Tuning a nanobody against a Bacteroidales recombinase

The target is a recombinase family protein from Bacteroidales, and the sequence used here may be just one domain of it.

Target sequence: MKGAIYSRVSTEQQDYSKQTNELKDYAKRNGIEVVYVFEEKESGFNNNRPEFEKLRKLTKQDIDIILVWEISRISRRAIYLQQQVQEFTDKGICIYAKKDGFSYHK

The site combines a helical surface, including A78, L81, Q82, V85 and T89, with a strand running from G101 to Y104. Its charged residues include the acidic E70 and D100 and the basic R76 and R77.

The binder is a 115-residue nanobody, which starts as: EVQLVESGGGLVQAGESLRLSCAASGSISDALIVGWYRQPPGKQREGVAAILSNGLPFYAESVKGRFAISKANAKNTVYLQMNSLRPEDTAVYYCKVEKDGRDYWGQGTQVTVSS

Predicted structure:
Amino acid sequence: MKGAIYSRVSTEQQDYSKQTNELKDYAKRNGIEVVYVFEEKESGFNNNRPEFEKLRKLTKQDIDIILVWEISRISRRAIYLQQQVQEFTDKGICIYAKKDGFSYHK
Amino acid sequence: EVQLVESGGGLVQAGESLRLSCAASGSISDALIVGWYRQPPGKQREGVAAILSNGLPFYAESVKGRFAISKANAKNTVYLQMNSLRPEDTAVYYCKVEKDGRDYWGQGTQVTVSS
Repeated sequence: MKGAIYSRVSTEQQDYSKQTNELKDYAKRNGIEVVYVFEEKESGFNNNRPEFEKLRKLTKQDIDIILVWEISRISRRAIYLQQQVQEFTDKGICIYAKKDGFSYHK
Repeated sequence: EVQLVESGGGLVQAGESLRLSCAASGSISDALIVGWYRQPPGKQREGVAAILSNGLPFYAESVKGRFAISKANAKNTVYLQMNSLRPEDTAVYYCKVEKDGRDYWGQGTQVTVSS
């Protein structure tokens, strides 16, 4: 099982290093091979996020699962969040939000 | 500001069902996400279920197939139908609404499942 980590902070807080490390540890414990790590300092209300756009280009051939700390790391805008979650899940890519233990899939 | 009030908790036996309700004082149709969380005795609060603005539901693995989240936007209410309850589901259940960059939490409702 191949995975990508996406970590985002809206300021220069140190918690995306914690996010990334926690998600790598989760992936190791669960047999997930981390093939991409995307780290970004952008507002969750901003739709123009270069590292996220790289993530959006991935397909089911590239990865099976996306690991985030919580689902709002994908977006804090309701319309964009639902569009992005639907886009990934329509591709057969699962999203796991570690903080809450949620798996977002079809 | 959104105020949330949970109801429907109680004491039940394993295998029984409960339905939780969360009444919001304001609109939840435009919330980023609405969800249910629980805090088992002596443990950290954990996510149970969430529903996106378009009605797409998501579940923790431990409750998939047993719990169902729904919302009634016209009533500003979110529900959690809990079937096939287990003692491990014993917890205080909290409703959360994430809206306008803020998190709003209810005060919680106790669910106790005896074997």

Numbering is sequential along each chain and follows no antibody scheme. All structures and binding effects described here are computed predictions, not measurements. Each step makes one mutation in the best binder so far, called the reference.

Step 1 is F58I, in the binder's CDR2 loop, where the phenylalanine rests against the target's V85 and Y104. Predicted binding after F58I is far worse than that of the reference. The model finds no reliable placement for the nanobody, so there are no new contacts to read. A branched isoleucine may be unable to cover the surface that a flat ring does.

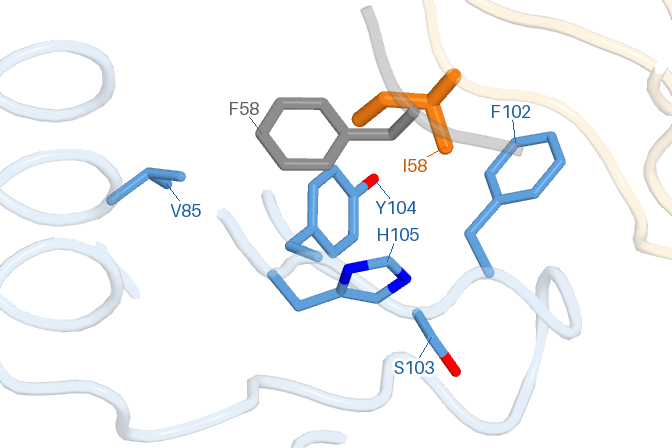
F58I, with the old side chain in gray, the new one in orange, and target residues including V85, F102 and Y104 in blue. Each close-up shows one of several predicted models, with close polar atoms joined by dashes; the text follows the consensus of the predictions, so the two can differ.

Step 2, F58M, replaces the same ring on the target's V85 and Y104 with a flexible methionine. The computed call is strongly unfavorable, and again the binding arrangement is uncertain. Methionine and isoleucine are both hydrophobic, which suggests that greasiness alone is not enough here.

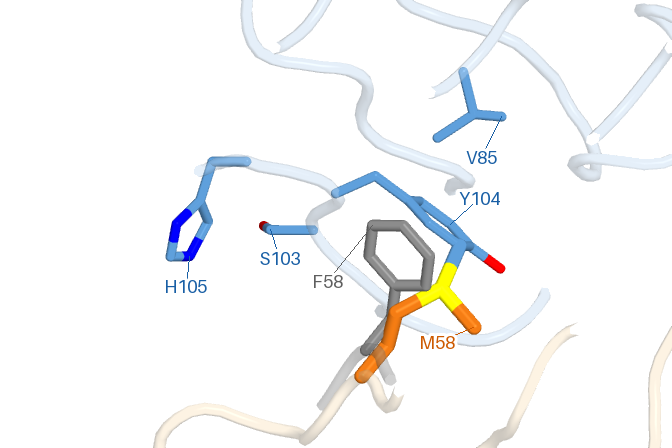
F58M beside the target's V85, Y104 and H105.

Step 3 is A31Q, in CDR1, where the alanine only grazes the target's A78. With A31Q in place, the binder is predicted to roughly match the reference, so alanine stays. The glutamine finds no lasting partner and probably faces solvent. Elsewhere, the binder's I33 meets the target's L81 and its A50 meets the target's Y104, without evident benefit.

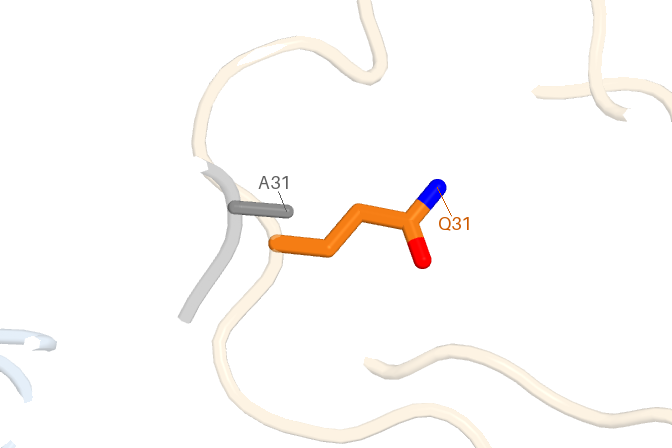
A31Q, with no target residue near enough to be drawn.

Step 4 makes another CDR1 change, L32D, at a leucine lying against the target's R76, R77, A78 and L81. The predicted outcome is a steep decline, with no dependable model of the complex. Aspartate might look like a partner for the arginines, but losing nonpolar contact and placing a charge beside A78 and L81 probably costs more.

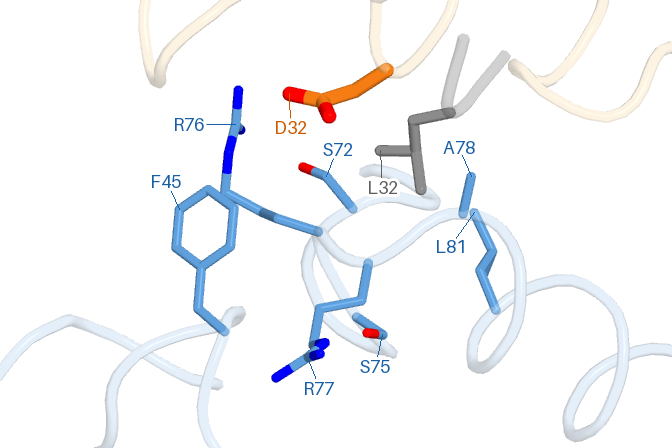
L32D among the target's R76, R77, A78 and L81.

Step 5, F58Y, adds a hydroxyl to the ring that sits on the target's V85 and Y104. Modelled binding is better than that of the reference, and this design takes over that role. Tyrosine keeps both contacts and adds the target's F102. The binder's S53 and N54 lose hydrogen bonds to the target's Q82, while S53 bonds to the backbone of target A78 and the binder's I33 meets target L81. Fuller coverage by the ring may explain the gain, though these shifts could contribute.

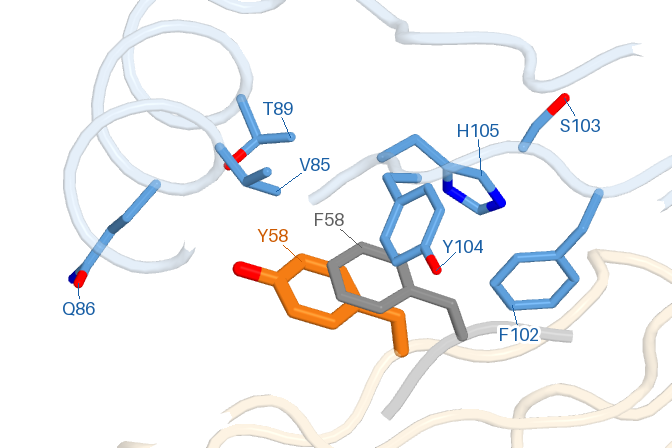
F58Y with the target's V85, T89, F102 and Y104.

Step 6, Y58N, puts a small amide in place of the tyrosine touching the target's V85, F102 and Y104. The prediction is strongly unfavorable, and the nanobody has no well-defined position. Polarity without the ring seems a poor fit for this patch.

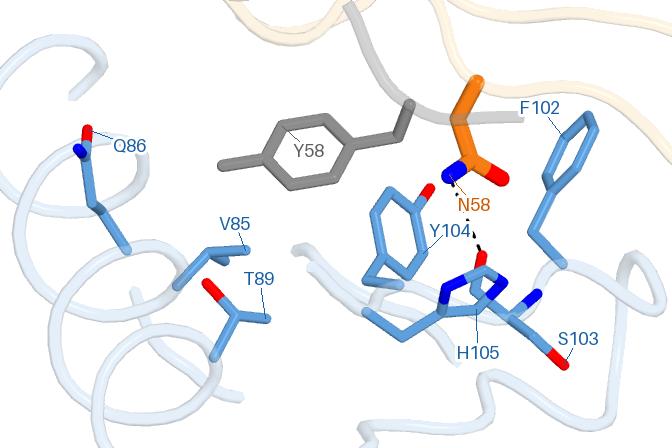
Y58N near the target's V85, F102 and Y104.

Step 7 is Y59I, at the neighboring CDR2 residue, whose backbone hydrogen bonds to the target's H105. With Y59I in place, the binder is expected to underperform the reference. The bond disappears, and isoleucine only brushes the target's F102 and H105. A side chain that branches close to the backbone may nudge it out of bonding position.

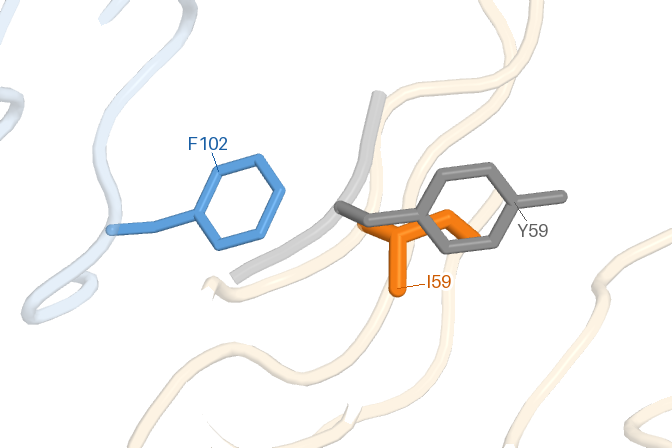
Y59I beside the target's F102.

Step 8 brings in Y58V, trading the ring on the target's V85, F102 and Y104 for a short valine. The computed result is a large decline, and no trustworthy arrangement emerges. Like the other nonaromatic residues tried here, valine probably offers too little flat surface.

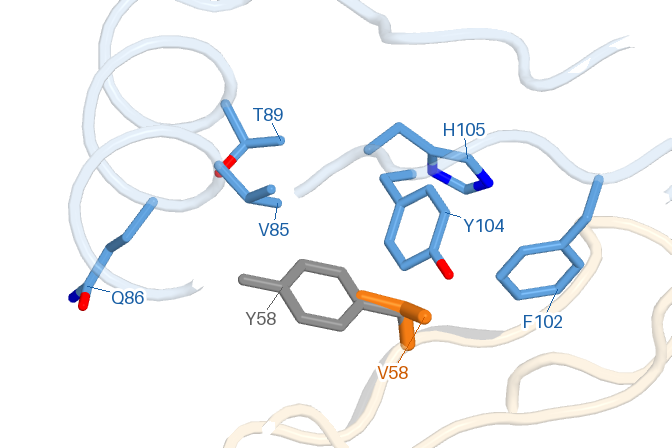
Y58V laid onto the earlier design's pose, with the target's V85, F102 and Y104.

Step 9, A50L, enlarges a CDR2 alanine that touches the target's F102. Predicted binding is on par with that of the reference, and the mutation is not kept. Leucine reaches the target's Y104 as well. Meanwhile the binder's K96 loses a salt bridge to target D100, and its D103 is no longer near the like charge of target E70. These gains and losses may cancel.

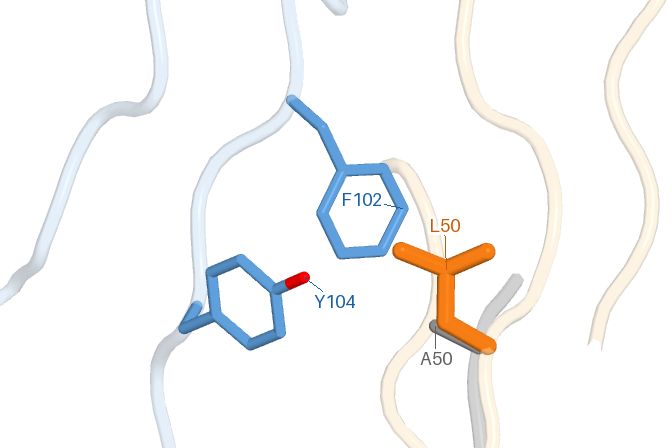
A50L with the target's F102 and Y104.

Step 10, E98R, reverses a charge in CDR3. The glutamate pairs with the target's R76 in the starting model, but in the reference it sits near the target's negative E70. The computed call is strongly favorable, and E98R joins F58Y in the reference. Arginine forms salt bridges with the target's E70 and D100 and a hydrogen bond with its S72, so turning repulsion into attraction is the likely reason. Among other shifts, the binder's Y58 reaches target T89, and its D103 no longer lies close to target E70.

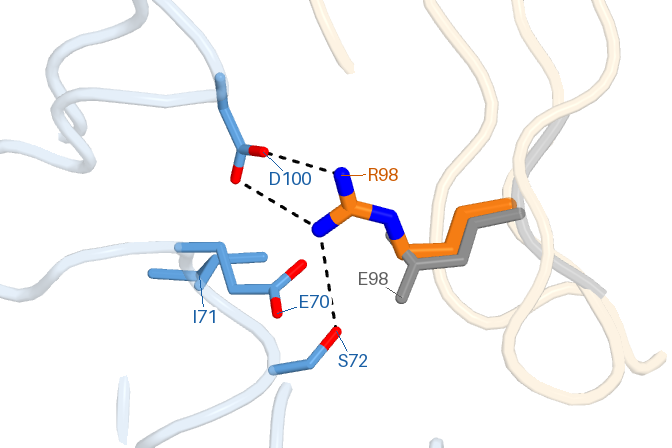
E98R among the target's E70, I71, S72 and D100.

Step 11, Y58F, removes the hydroxyl from a ring now touching the target's V85, T89, F102 and Y104. With Y58F in place, the binder appears in the model to match the reference, which keeps tyrosine. Phenylalanine holds all those contacts and adds the target's H105. The ring seems to be the essential part, since tyrosine's earlier edge does not show in this background.

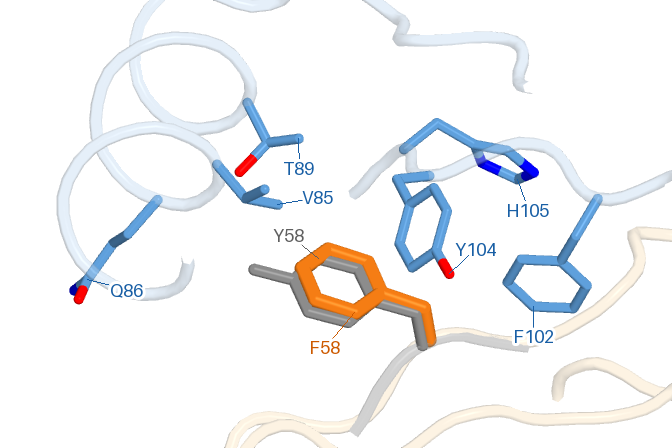
Y58F with the target's V85, T89, F102, Y104 and H105.

Step 12 introduces R98F, replacing the arginine that engages the target's E70, S72 and D100. The predicted outcome is a sharp decline. Phenylalanine leans on S72 but cannot form salt bridges, and the binder's D103 is again near target E70. Bulk apparently cannot stand in for positive charge.

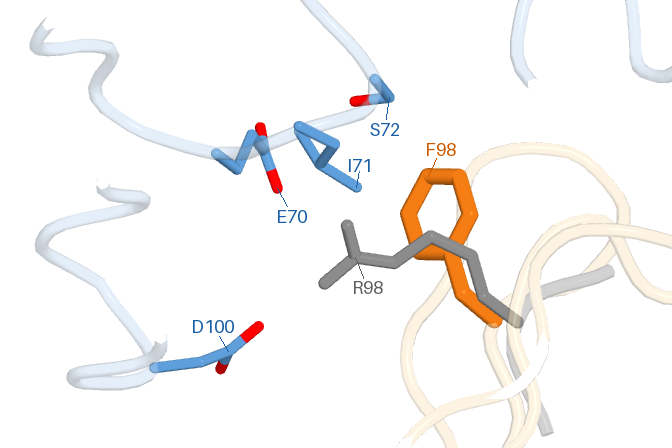
R98F near the target's E70, S72 and D100.

Step 13 is I33P, in CDR1, where the isoleucine now rests on the target's I71. Computed binding is about level with that of the reference, so isoleucine stays. Proline keeps the I71 contact, CDR2 gains some packing, and the binder's L32 and R98 let go of the target's R76 and S72, respectively. The loop seems to tolerate proline's rigid backbone.

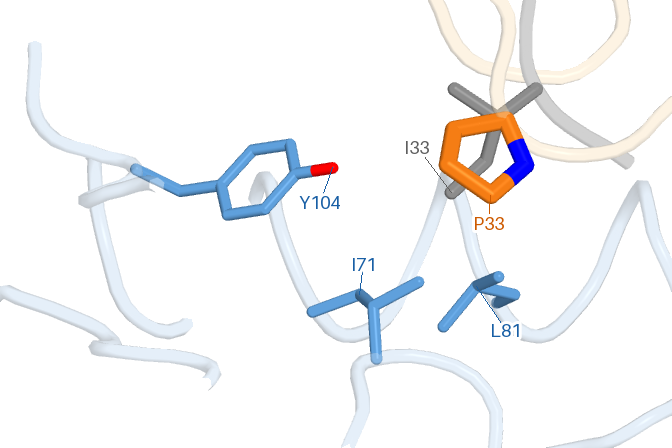
I33P beside the target's I71, L81 and Y104.

Step 14, L32E, puts glutamate where leucine meets the target's R76, R77, A78 and L81. The modelled effect is unfavorable. Only the A78 contact survives, and no salt bridge forms with either arginine. As with aspartate, an acid seems ill-suited to this spot. The drop is smaller this time, but the reference has changed too, so the two acids cannot be compared directly.

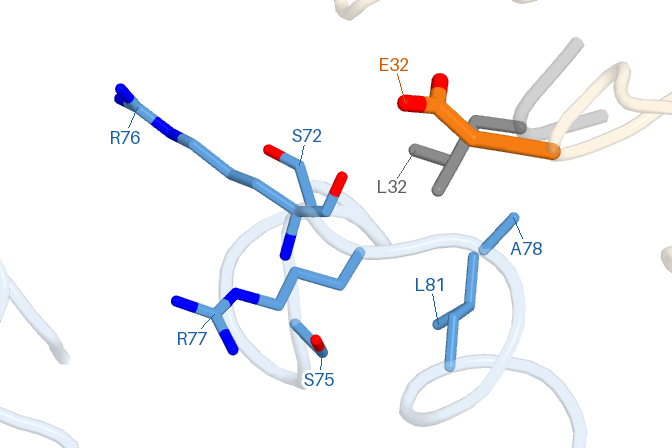
L32E among the target's R76, R77, A78 and L81.

Step 15, L32I, swaps that leucine on the target's R76, R77, A78 and L81 for its isomer. With L32I in place, the binder is predicted to perform much like the reference, and leucine is retained. Isoleucine touches only A78, just as glutamate does. That suggests the acids suffer more from their charge than from lost contacts.

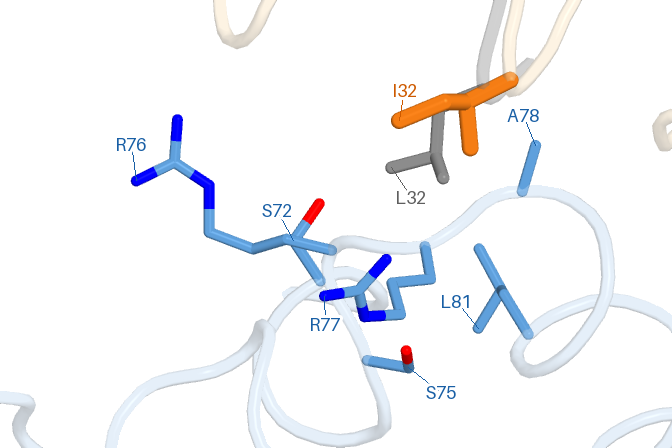
L32I with the target's R76, R77, A78 and L81.

Step 16 makes the same swap in CDR2, L52I, at a leucine lying on the target's Q82 and V85. The predicted outcome is an improvement, and L52I enters the reference. Isoleucine keeps both partners and adds the target's L81 and Y104. Its shape probably fits better between helix and strand, enough to outweigh hydrogen bonds lost by the binder's S53 and N54.

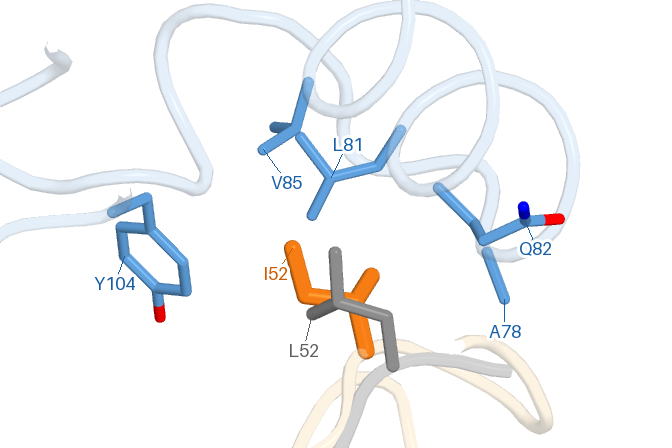
L52I beside the target's L81, Q82, V85 and Y104.

Step 17, I52K, places lysine where isoleucine contacts the target's L81, Q82, V85 and Y104. Predicted binding is far worse than that of the reference, and the model cannot settle on a complex. Burying a charge among mostly nonpolar neighbors is the likely problem.

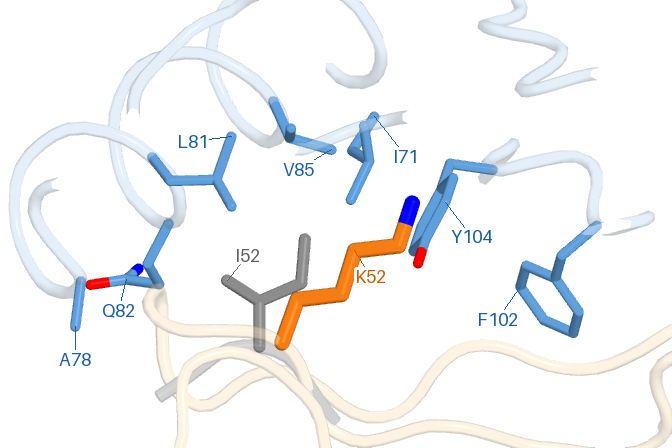
I52K laid onto the earlier design's pose, with the target's L81, Q82, V85 and Y104.

Step 18, R98L, puts leucine in place of the arginine bonded to the target's E70, S72 and D100. The computed call is unfavorable. Leucine makes only glancing contact with S72, and both salt bridges vanish. As with phenylalanine, the missing charge probably explains the loss, though the contacts do not say why leucine costs less.

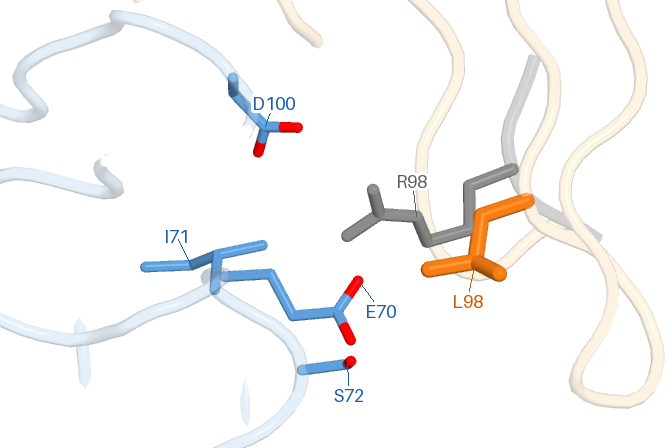
R98L near the target's E70, S72 and D100.

The best design overall is F58Y+E98R+L52I. It is predicted to bind far better than the starting nanobody, and its interface is modelled with confidence.

Final sequence: EVQLVESGGGLVQAGESLRLSCAASGSISDALIVGWYRQPPGKQREGVAAIISNGLPYYAESVKGRFAISKANAKNTVYLQMNSLRPEDTAVYYCKVRKDGRDYWGQGTQVTVSS

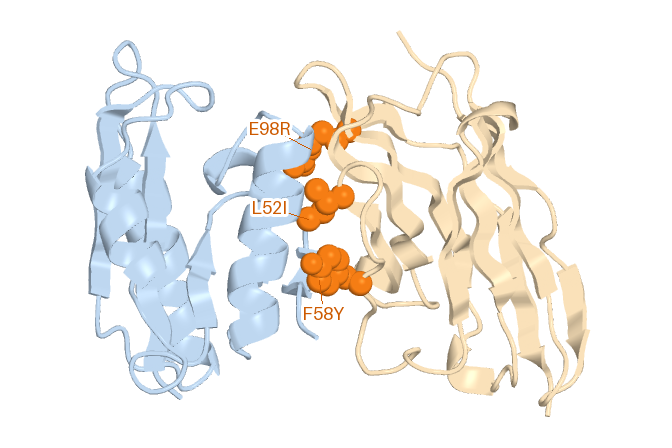
The whole final complex, with the target in pale blue, the binder in pale orange and the side chains that differ from the start as orange spheres.

The predictions favor a binder with three main anchors. Position 58 needs an aromatic ring, tyrosine or phenylalanine, across the target's V85, T89, F102 and Y104. Position 98 does best with arginine, which pairs with the target's E70 and D100. Position 52 prefers a hydrophobic side chain, with isoleucine ahead of leucine, against the target's L81, Q82, V85 and Y104.

In support, the predictions favor leucine or isoleucine at binder position 32 and keeping tyrosine at 59, while the single alternatives tried at 31, 33 and 50 make little difference. They argue against a nonaromatic residue at 58, an acid at 32, lysine at 52, and an acidic or nonpolar side chain at 98.